Client: The site on this target poses an awkward chemical problem. Glycine-rich loops offer backbone but no side chains to grip, and they sit beside acidic glutamates, a few greasy side chains, and a lysine and histidine. How does one binder satisfy all of that? The target is an RNA-binding S4 domain-containing protein from the Terrabacteria group, and the binder is a nanobody.

Target: MKTIPITTEFIKLQDLMKLANVVETGGEAKERIQGGEVLVNGEVCTMRGKKIRPGDDVCFAGKHYTVKYAD
Starting nanobody: EVQLVESGGGLVRAGGSLRLSCAASLRSPNLRIVAMGWFRQDPGKEREFVAAISWSSGKTSYPDSVKGRFTISKDNARNAVYLQMNNLKPEDTAVYYCAVYAEDRRLLEIDRYWGQGTQVTVSS

Computed backbone of the complex, before any changes:
Amino acid sequence: MKTIPITTEFIKLQDLMKLANVVETGGEAKERIQGGEVLVNGEVCTMRGKKIRPGDDVCFAGKHYTVKYAD
Amino acid sequence: EVQLVESGGGLVRAGGSLRLSCAASLRSPNLRIVAMGWFRQDPGKEREFVAAISWSSGKTSYPDSVKGRFTISKDNARNAVYLQMNNLKPEDTAVYYCAVYAEDRRLLEIDRYWGQGTQVTVSS
């Protein structure tokens, strides 16, 4: 489990993947998400703009990610 | 450690329907199904996501290209997933692959496992 701090109410799934350094570009994020490689809360998610908040679990490349509010 | 058996493919005229079935066998007690889904592939192209269903919640996901025409369903007792394909179009012609998203509890990792594929051909 890797916890990523955010300063907003939520982060979009595509942006979380970039922030976590699991993809290099938005185009790569699009390919992985639309290709069914990402699960949000145990559900396959193909929406790049899916809003991710503290308490959500994101799974990609076999690893789990979550977010927390910074400060 | 994971075997997937697809069935139900075939030749159908445009506007017709097919129902695909897939059963998964997990040989390791450390693996559990998190989701199952369907993908398809034309020769020379990447596999395209078609449908997925969460194993616990039953929530489904579809791309716009099939939404409203395809319905995924599951049978948890049989480790099986089904794809009802209605209003089929020639563009739906492809090899359809069953997929399992399985978690290894020792590694806390989720991987995708693939079946051998079943051909669906939609004629005009």

Consultant: Every structure and binding outcome we discuss is computed; none has been measured. Residues are numbered sequentially along each chain, not by an antibody scheme. In the starting model, the binder's Tyr101 packs on target Leu39 and Val44, and its CDR2 loop meets target Glu43. That design is the first baseline.

Client: Say whether Lys59→Asn/Asp111→Tyr hurts or helps the binding. The first is in CDR2, the second in CDR3.

Consultant: It is predicted to help, and the pair becomes the baseline. Lys59 forms a salt bridge with target Glu43; Asn59 replaces it with a hydrogen bond to the same residue. Position 111 has no steady target contact before or after. Elsewhere, the binder's Ser61 gains a hydrogen bond to target Thr46, and Arg112 gains one to the backbone of Gly36. Those extra polar contacts may explain the gain, but the two substitutions can't be credited separately.

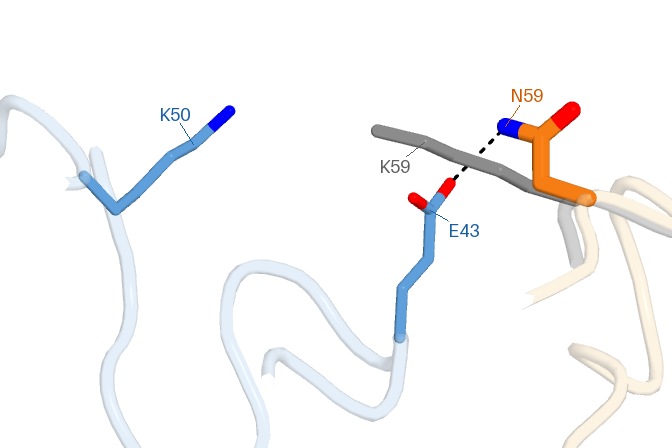
Lys59→Asn on the binder, with the old side chain in gray, the new one in orange, and target residues Glu43 and Lys50 in blue. These views use one predicted model apiece and draw its polar contacts as dashes; the discussion ignores those that don't recur across predictions.

Client: I'm planning to introduce Tyr101→Arg in CDR3. What happens to binding?

Consultant: Predicted binding falls sharply, so the baseline stays. Tyr101 hydrogen-bonds to the backbone of target Gly36 and packs on Leu39 and Val44. With Arg101, the model no longer places the binder with confidence, so there are no new contacts to read. A likely reason is that a charged, flexible chain is a poor substitute for an aromatic ring against two greasy residues.

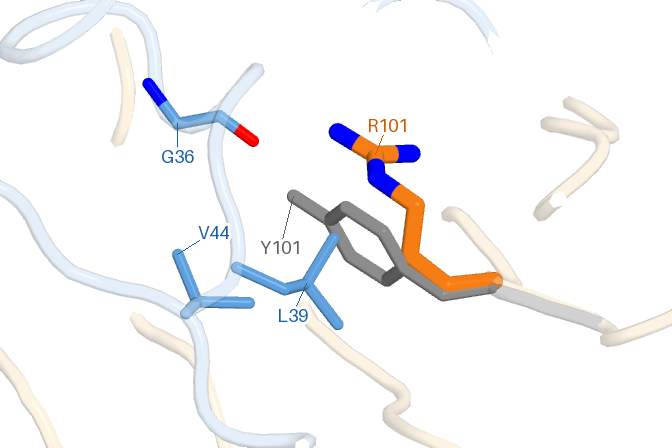
Tyr101→Arg laid onto the earlier design's pose, near target residues Gly36, Leu39 and Val44.

Client: I'm deciding whether to order the Ala35→Arg variant, changed in CDR1. Does it bind better or worse than the baseline?

Consultant: Much worse, by prediction, and it is not carried forward. Ala35 makes only slight contact with target Val44, yet Arg35 leaves the model without a trustworthy placement. The old contact is too small to account for so large a drop. My inference is that the long, charged side chain is simply too big for a spot that holds a methyl group.

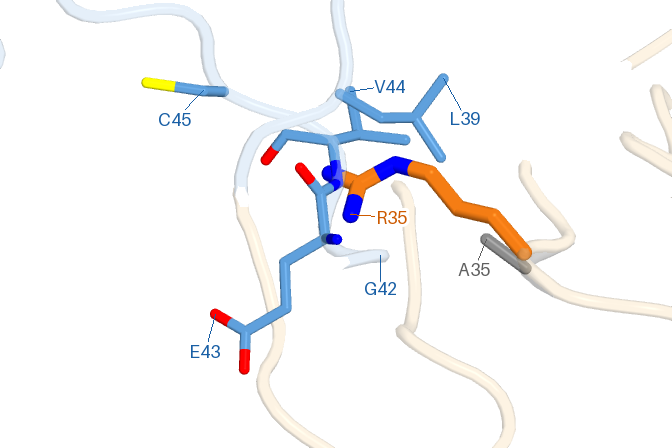
Ala35→Arg laid onto the earlier design's pose, near target residues Leu39, Gly42, Glu43, Val44 and Cys45.

Client: Next is Glu109→Pro in CDR3. Does it hurt or help?

Consultant: It is predicted to hurt, and the baseline is unchanged. Glu109 packs on target Gly62 and forms a salt bridge with Lys63. Pro109 still packs on Gly62 but has no charge to offer the lysine, which probably accounts for part of the loss. The hydrogen bond from the binder's Ser61 to target Thr46 also disappears.

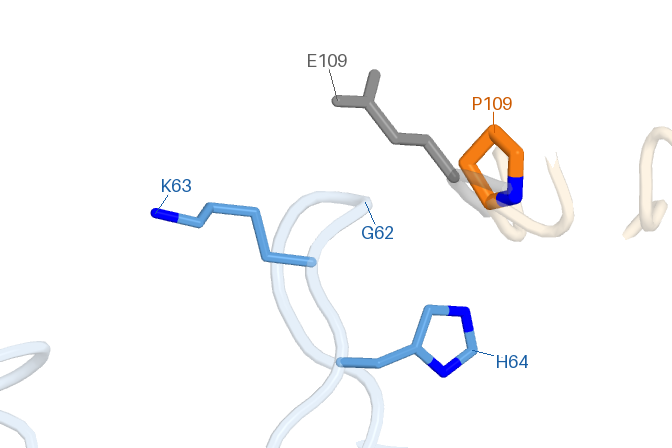
Glu109→Pro on the binder, with target residues Gly62, Lys63 and His64.

Client: Suppose I introduce Leu108→Phe, also in CDR3. What happens to binding?

Consultant: Binding is predicted to increase, and Phe108 joins the baseline. Leu108 touches the target through its backbone, which hydrogen-bonds to His64. Phe108 keeps that bond and adds side-chain packing on Met1 and His64. The larger aromatic surface plausibly outweighs what goes missing elsewhere, a hydrogen bond from the binder's Arg112 to the backbone of Gly36.

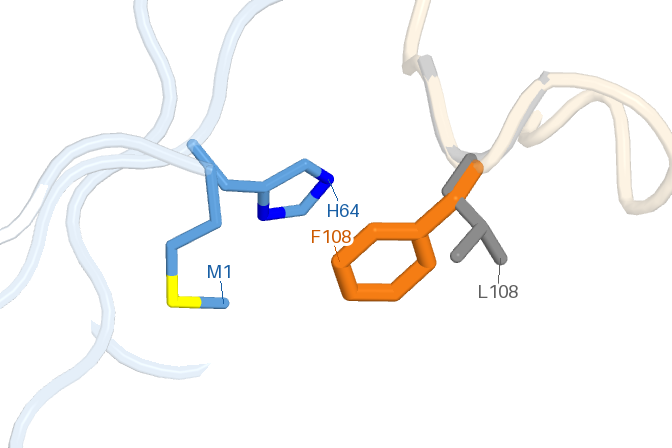
Leu108→Phe on the binder, with target residues Met1 and His64.

Client: Would a Ser61→Thr variant, changed in CDR2, be better or worse than the baseline?

Consultant: Better, according to the prediction, so Thr61 is carried forward. Ser61 hydrogen-bonds to the target's Thr46; Thr61 hydrogen-bonds to the backbone of Val44 instead. The binder's Glu109 also gains packing on Lys63. Threonine keeps serine's hydroxyl and adds a methyl group, which may favor the new arrangement, though trading one hydrogen bond for another doesn't fully explain the improvement.

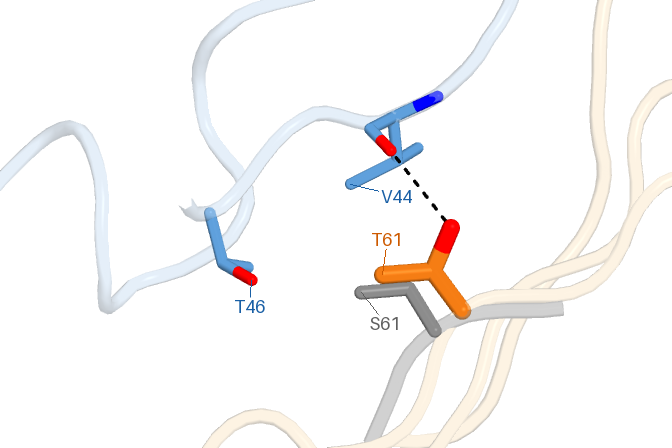
Ser61→Thr on the binder, with target residues Val44 and Thr46.

Client: Say whether Ser54→Tyr in CDR2 hurts or helps.

Consultant: It is predicted to hurt badly, and it is dropped. In this baseline Ser54 only grazes target Gly42 and Glu43, so little contact is there to lose. With Tyr54, though, the model can't settle on a confident placement. The likeliest reason is size: a bulky ring replaces one of the smallest polar side chains where the two proteins meet.

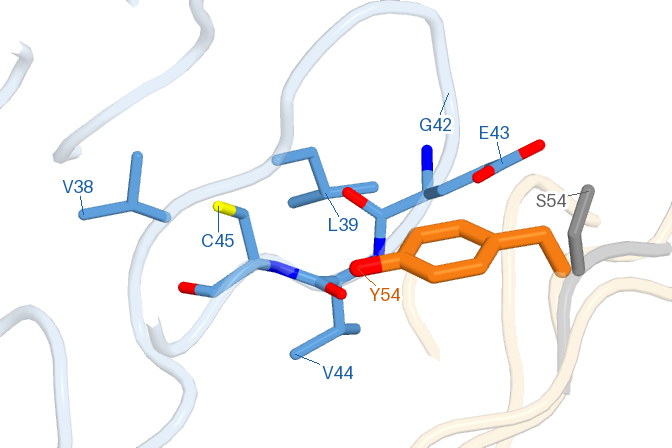
Ser54→Tyr laid onto the earlier design's pose, near target residues Val38, Leu39, Gly42, Glu43, Val44 and Cys45.

Client: I'm considering Tyr101→His, which keeps an aromatic ring in CDR3. What happens to binding?

Consultant: Predicted binding drops a long way, and Tyr101 stays. His101 still packs on target Leu39 but loses Val44 and the hydrogen bond to the backbone of Gly36. The binder's Ile110 picks up packing on Leu39, while Glu109 loses its packing on Lys63. Histidine's ring is smaller and more polar than tyrosine's, which probably leaves it unable to do both of tyrosine's jobs.

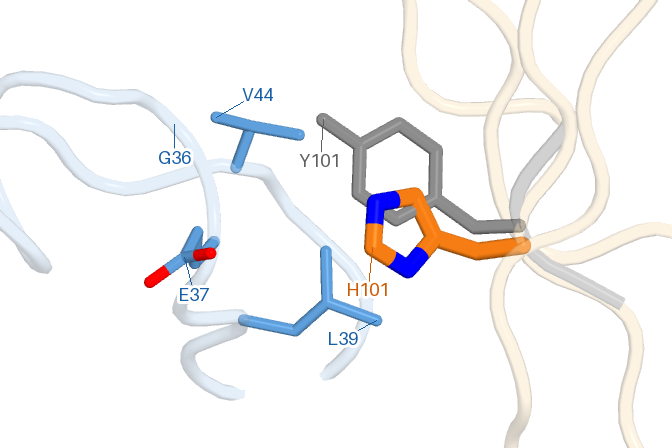
Tyr101→His on the binder, with target residues Gly36, Glu37, Leu39 and Val44.

Client: Is the Phe108→Thr variant worth ordering? Does it bind better or worse than the baseline?

Consultant: Worse, in the prediction, so Phe108 remains. Its packing on target Met1 and His64 gives way to a single backbone hydrogen bond from Thr108 to His64. Arg112 on the binder gains hydrogen bonds to the backbones of Gly35 and Gly36, but Glu109 loses its packing on Lys63. The small side chain probably can't replace the ring's contact surface, and the new polar contacts don't make up for it.

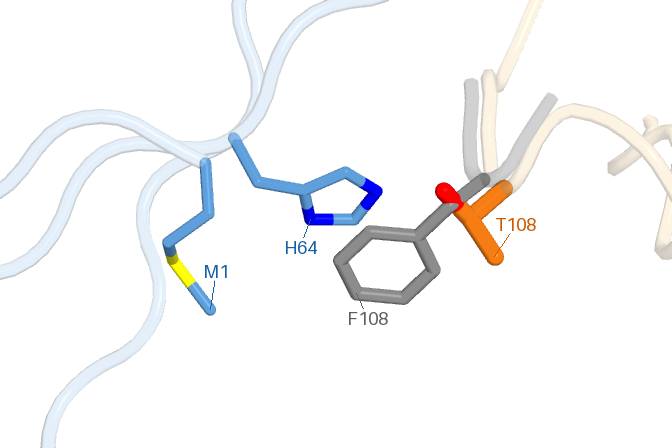
Phe108→Thr on the binder, with target residues Met1 and His64.

Client: And Phe108→Gly, at the same CDR3 position: hurt or help?

Consultant: It is predicted to hurt, and the baseline holds. Gly108 keeps only a backbone hydrogen bond to target His64, with no packing on Met1 or His64. Glu109 again loses its packing on Lys63. Glycine has no side chain to pack with, which fits the result with threonine.

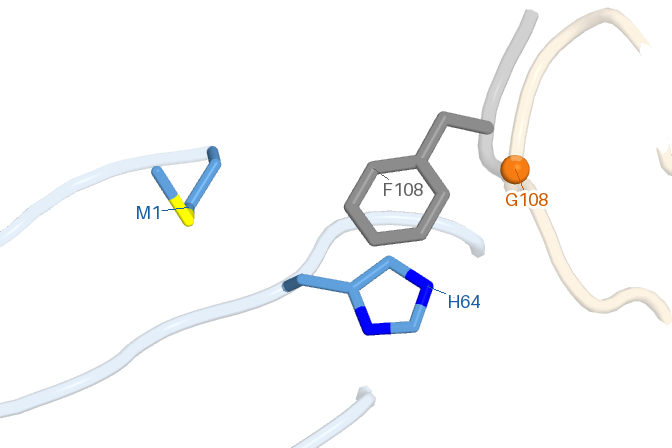
Phe108→Gly on the binder, with target residues Met1 and His64.

Client: I'm planning to introduce Ile110→Leu in CDR3. What happens to binding?

Consultant: Binding is predicted to improve, and Leu110 enters the baseline. Ile110 packs on target Cys59 and His64; Leu110 keeps Cys59 but exchanges His64 for Leu39. The backbone-to-backbone hydrogen bond with Gly62 survives, while Glu109 loses its packing on Lys63. The two side chains are equally greasy and differ only in branching, so the better match with Leu39 is a reasonable but tentative explanation.

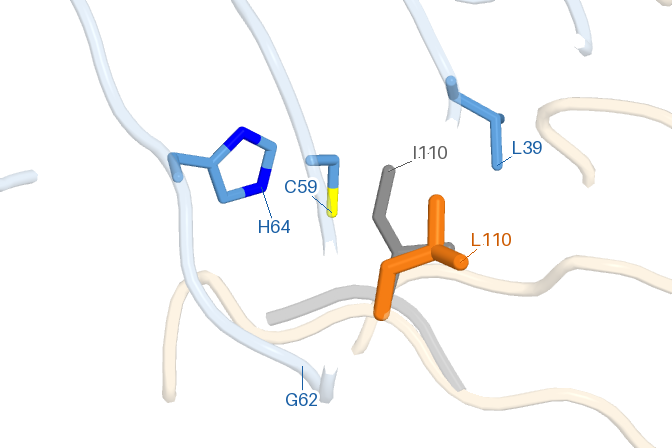
Ile110→Leu on the binder, with target residues Leu39, Cys59, Gly62 and His64.

Client: Now Glu103→Ile, again in CDR3. Is that variant better or worse than the baseline?

Consultant: Far worse, by prediction, and it is set aside. Glu103 hydrogen-bonds to target His64, whereas Ile103 makes only passing contact there. The binder's Phe108 also shifts, losing Met1 and forming a backbone hydrogen bond to His64. Isoleucine can't form a side-chain hydrogen bond, so the lost polar contact is the probable cause.

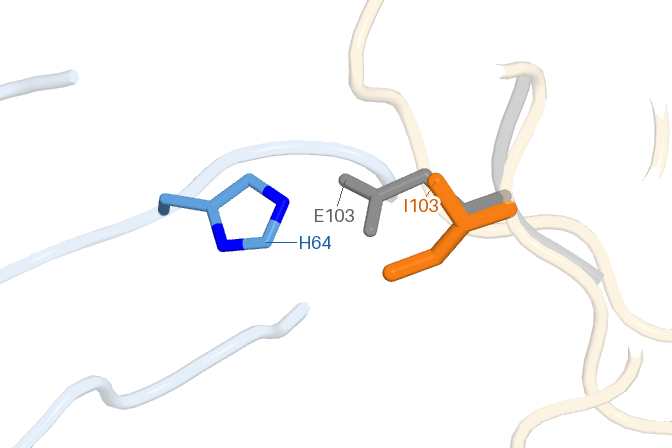
Glu103→Ile on the binder, with target residue His64.

Client: The baseline has changed since Tyr101→Arg was tried. Does that substitution hurt or help now?

Consultant: It is still predicted to hurt severely, and it is rejected again. Tyr101 makes the same contacts as before, with the backbone of target Gly36 and with Leu39 and Val44. Arg101 again leaves no reliable placement. The improvements elsewhere don't rescue it, which supports the idea that a charged chain doesn't suit this greasy spot.

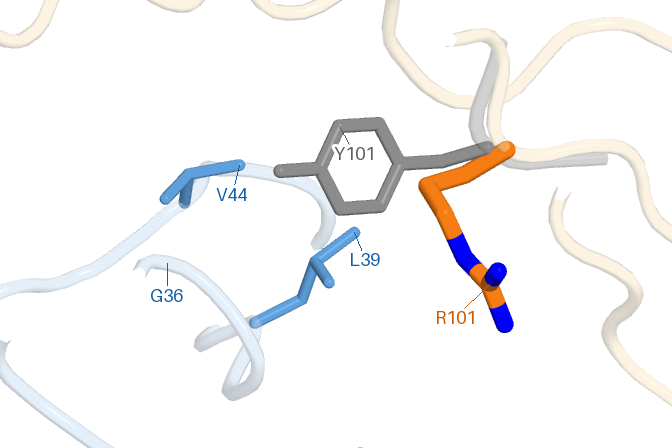
Tyr101→Arg laid onto the newer baseline's pose, near target residues Gly36, Leu39 and Val44.

Client: What happens to binding if I introduce Ser54→Ile in CDR2?

Consultant: Predicted binding falls steeply, so Ser54 stays. In the current baseline it hydrogen-bonds to the backbone of target Gly42 and packs on Glu43. Ile54 gives no dependable placement. It is bulkier than serine and has no polar group to replace that hydrogen bond; either difference could be responsible.

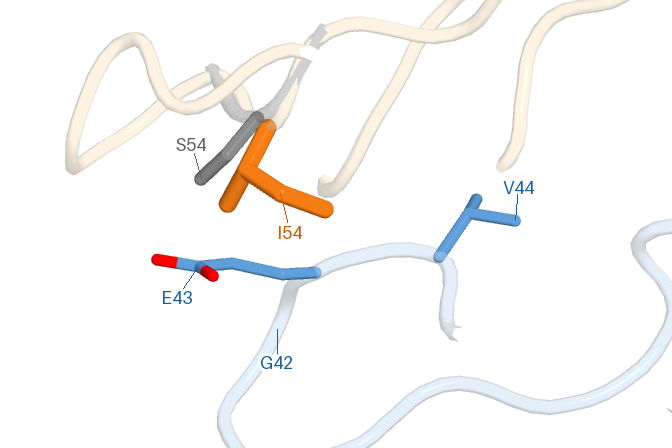
Ser54→Ile laid onto the earlier design's pose, near target residues Gly42, Glu43 and Val44.

Client: I'm weighing a double variant, Asn59→Met in CDR2 with Leu110→Ile in CDR3. Better or worse than the baseline?

Consultant: Worse, the prediction says, and neither change is kept. Met59 still packs on target Glu43 but loses asparagine's hydrogen bond to it. Ile110 returns to packing on Cys59 and His64, giving up Leu39. The earlier step already favored leucine over isoleucine at 110, so that reversal probably contributes. Methionine's share can't be isolated.

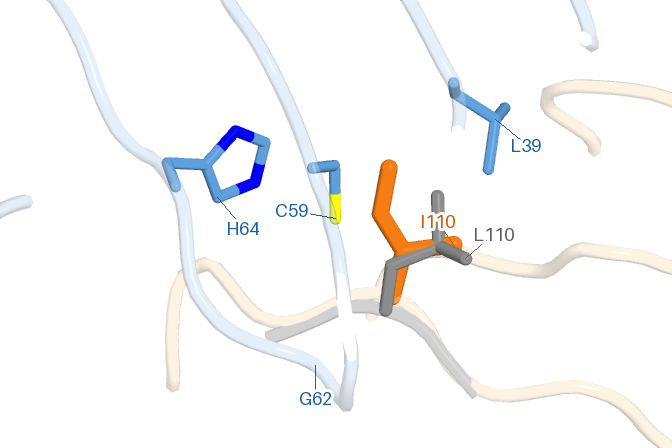
Leu110→Ile on the binder, with target residues Leu39, Cys59, Gly62 and His64.

Client: Another pair: Ser54→Gln in CDR2 and Glu103→Ser in CDR3. Hurt or help?

Consultant: The pair is predicted to hurt greatly, and the baseline stands. Ser54's contacts with target Gly42 and Glu43, and Glu103's hydrogen bond to His64, can no longer be read, because the model finds no convincing placement. Both replacements are polar, so polarity alone evidently isn't enough. Gln54 is larger than serine and Ser103 is shorter and uncharged, but the blame can't be divided between them.

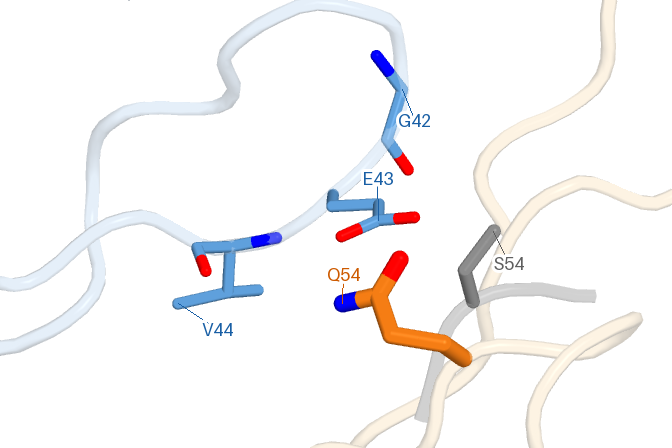
Ser54→Gln on the binder, with target residues Gly42, Glu43 and Val44.

Client: I'm planning to introduce Phe108→Tyr in CDR3. What happens to binding?

Consultant: Predicted binding stays about where it is, so the baseline keeps Phe108. Tyr108 still packs on target Met1 and His64 and adds a hydrogen bond to Asp57. The retained aromatic packing probably explains why nothing is lost. The contacts don't show why the extra hydrogen bond brings no gain.

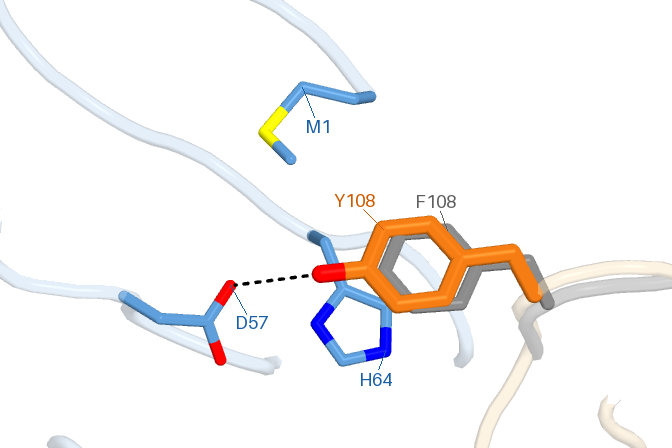
Phe108→Tyr on the binder, with target residues Met1, Asp57 and His64.

Client: Should I order Ala52→Phe/Tyr101→Asn, which changes CDR2 and CDR3 together? Is it better or worse than the baseline?

Consultant: Much worse, as predicted, and the baseline is retained. Ala52 packs on target Val44, and Tyr101 holds the backbone of Gly36 along with Leu39 and Val44. The double variant has no credible placement. Losing the tyrosine ring is a likely contributor, given the other failures at 101, but the effect of Phe52 remains unknown.

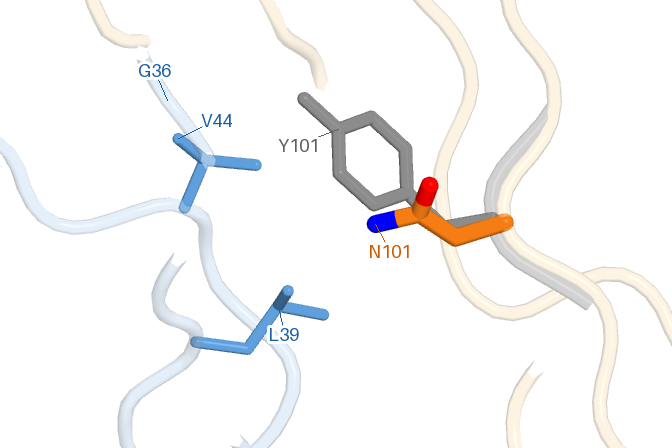
Tyr101→Asn laid onto the earlier design's pose, near target residues Gly36, Leu39 and Val44.

Client: Which design stands as the overall best?

Consultant: The one carrying Lys59→Asn, Asp111→Tyr, Leu108→Phe, Ser61→Thr and Ile110→Leu. It is predicted to bind far better than the starting nanobody, and its modelled interface is confident.

Final nanobody: EVQLVESGGGLVRAGGSLRLSCAASLRSPNLRIVAMGWFRQDPGKEREFVAAISWSSGNTTYPDSVKGRFTISKDNARNAVYLQMNNLKPEDTAVYYCAVYAEDRRLFELYRYWGQGTQVTVSS

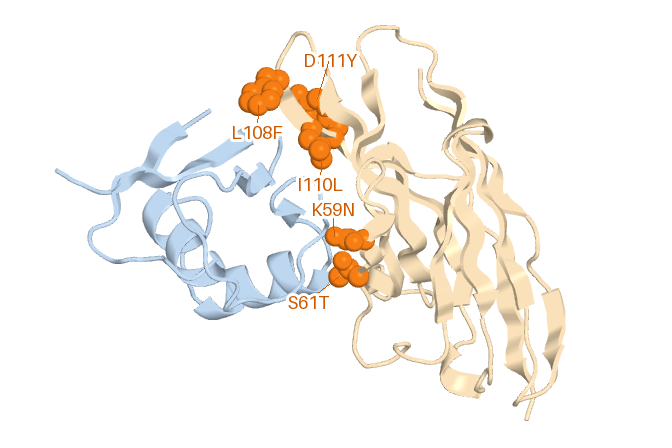
The whole final complex, with the target in pale blue, the binder in pale orange, and the side chains that differ from the start as orange spheres.

Client: So what does this target want from a binder?

Consultant: The predictions favor a tyrosine at binder position 101, where it reaches the backbone of target Gly36 and packs on Leu39 and Val44. Arginine and histidine each fail there alone, and asparagine fails as part of a pair. Position 108 favors an aromatic ring against Met1 and His64: phenylalanine and tyrosine come out level, ahead of leucine, threonine and glycine. At 110, leucine is preferred to isoleucine, beside Leu39 and Cys59.

Around the glycine loop, small side chains do best. Keep serine at 54, since tyrosine and isoleucine both fail and glutamine fails in a pair. Keep alanine at 35 rather than a large charged residue. Threonine is favored over serine at 61, near Val44 and Thr46.

Acidic side chains suit the basic edge. Glu103 hydrogen-bonds to His64, and Glu109 forms a salt bridge with Lys63; replacing Glu103 with isoleucine or Glu109 with proline is predicted to cost binding. Asn59 suits Glu43 in the best design, but it arrived together with Tyr111, so its own value is uncertain. What to avoid, then, is bulk at 35 and 54, loss of the ring at 101 or 108, and loss of the acid at 103 or 109.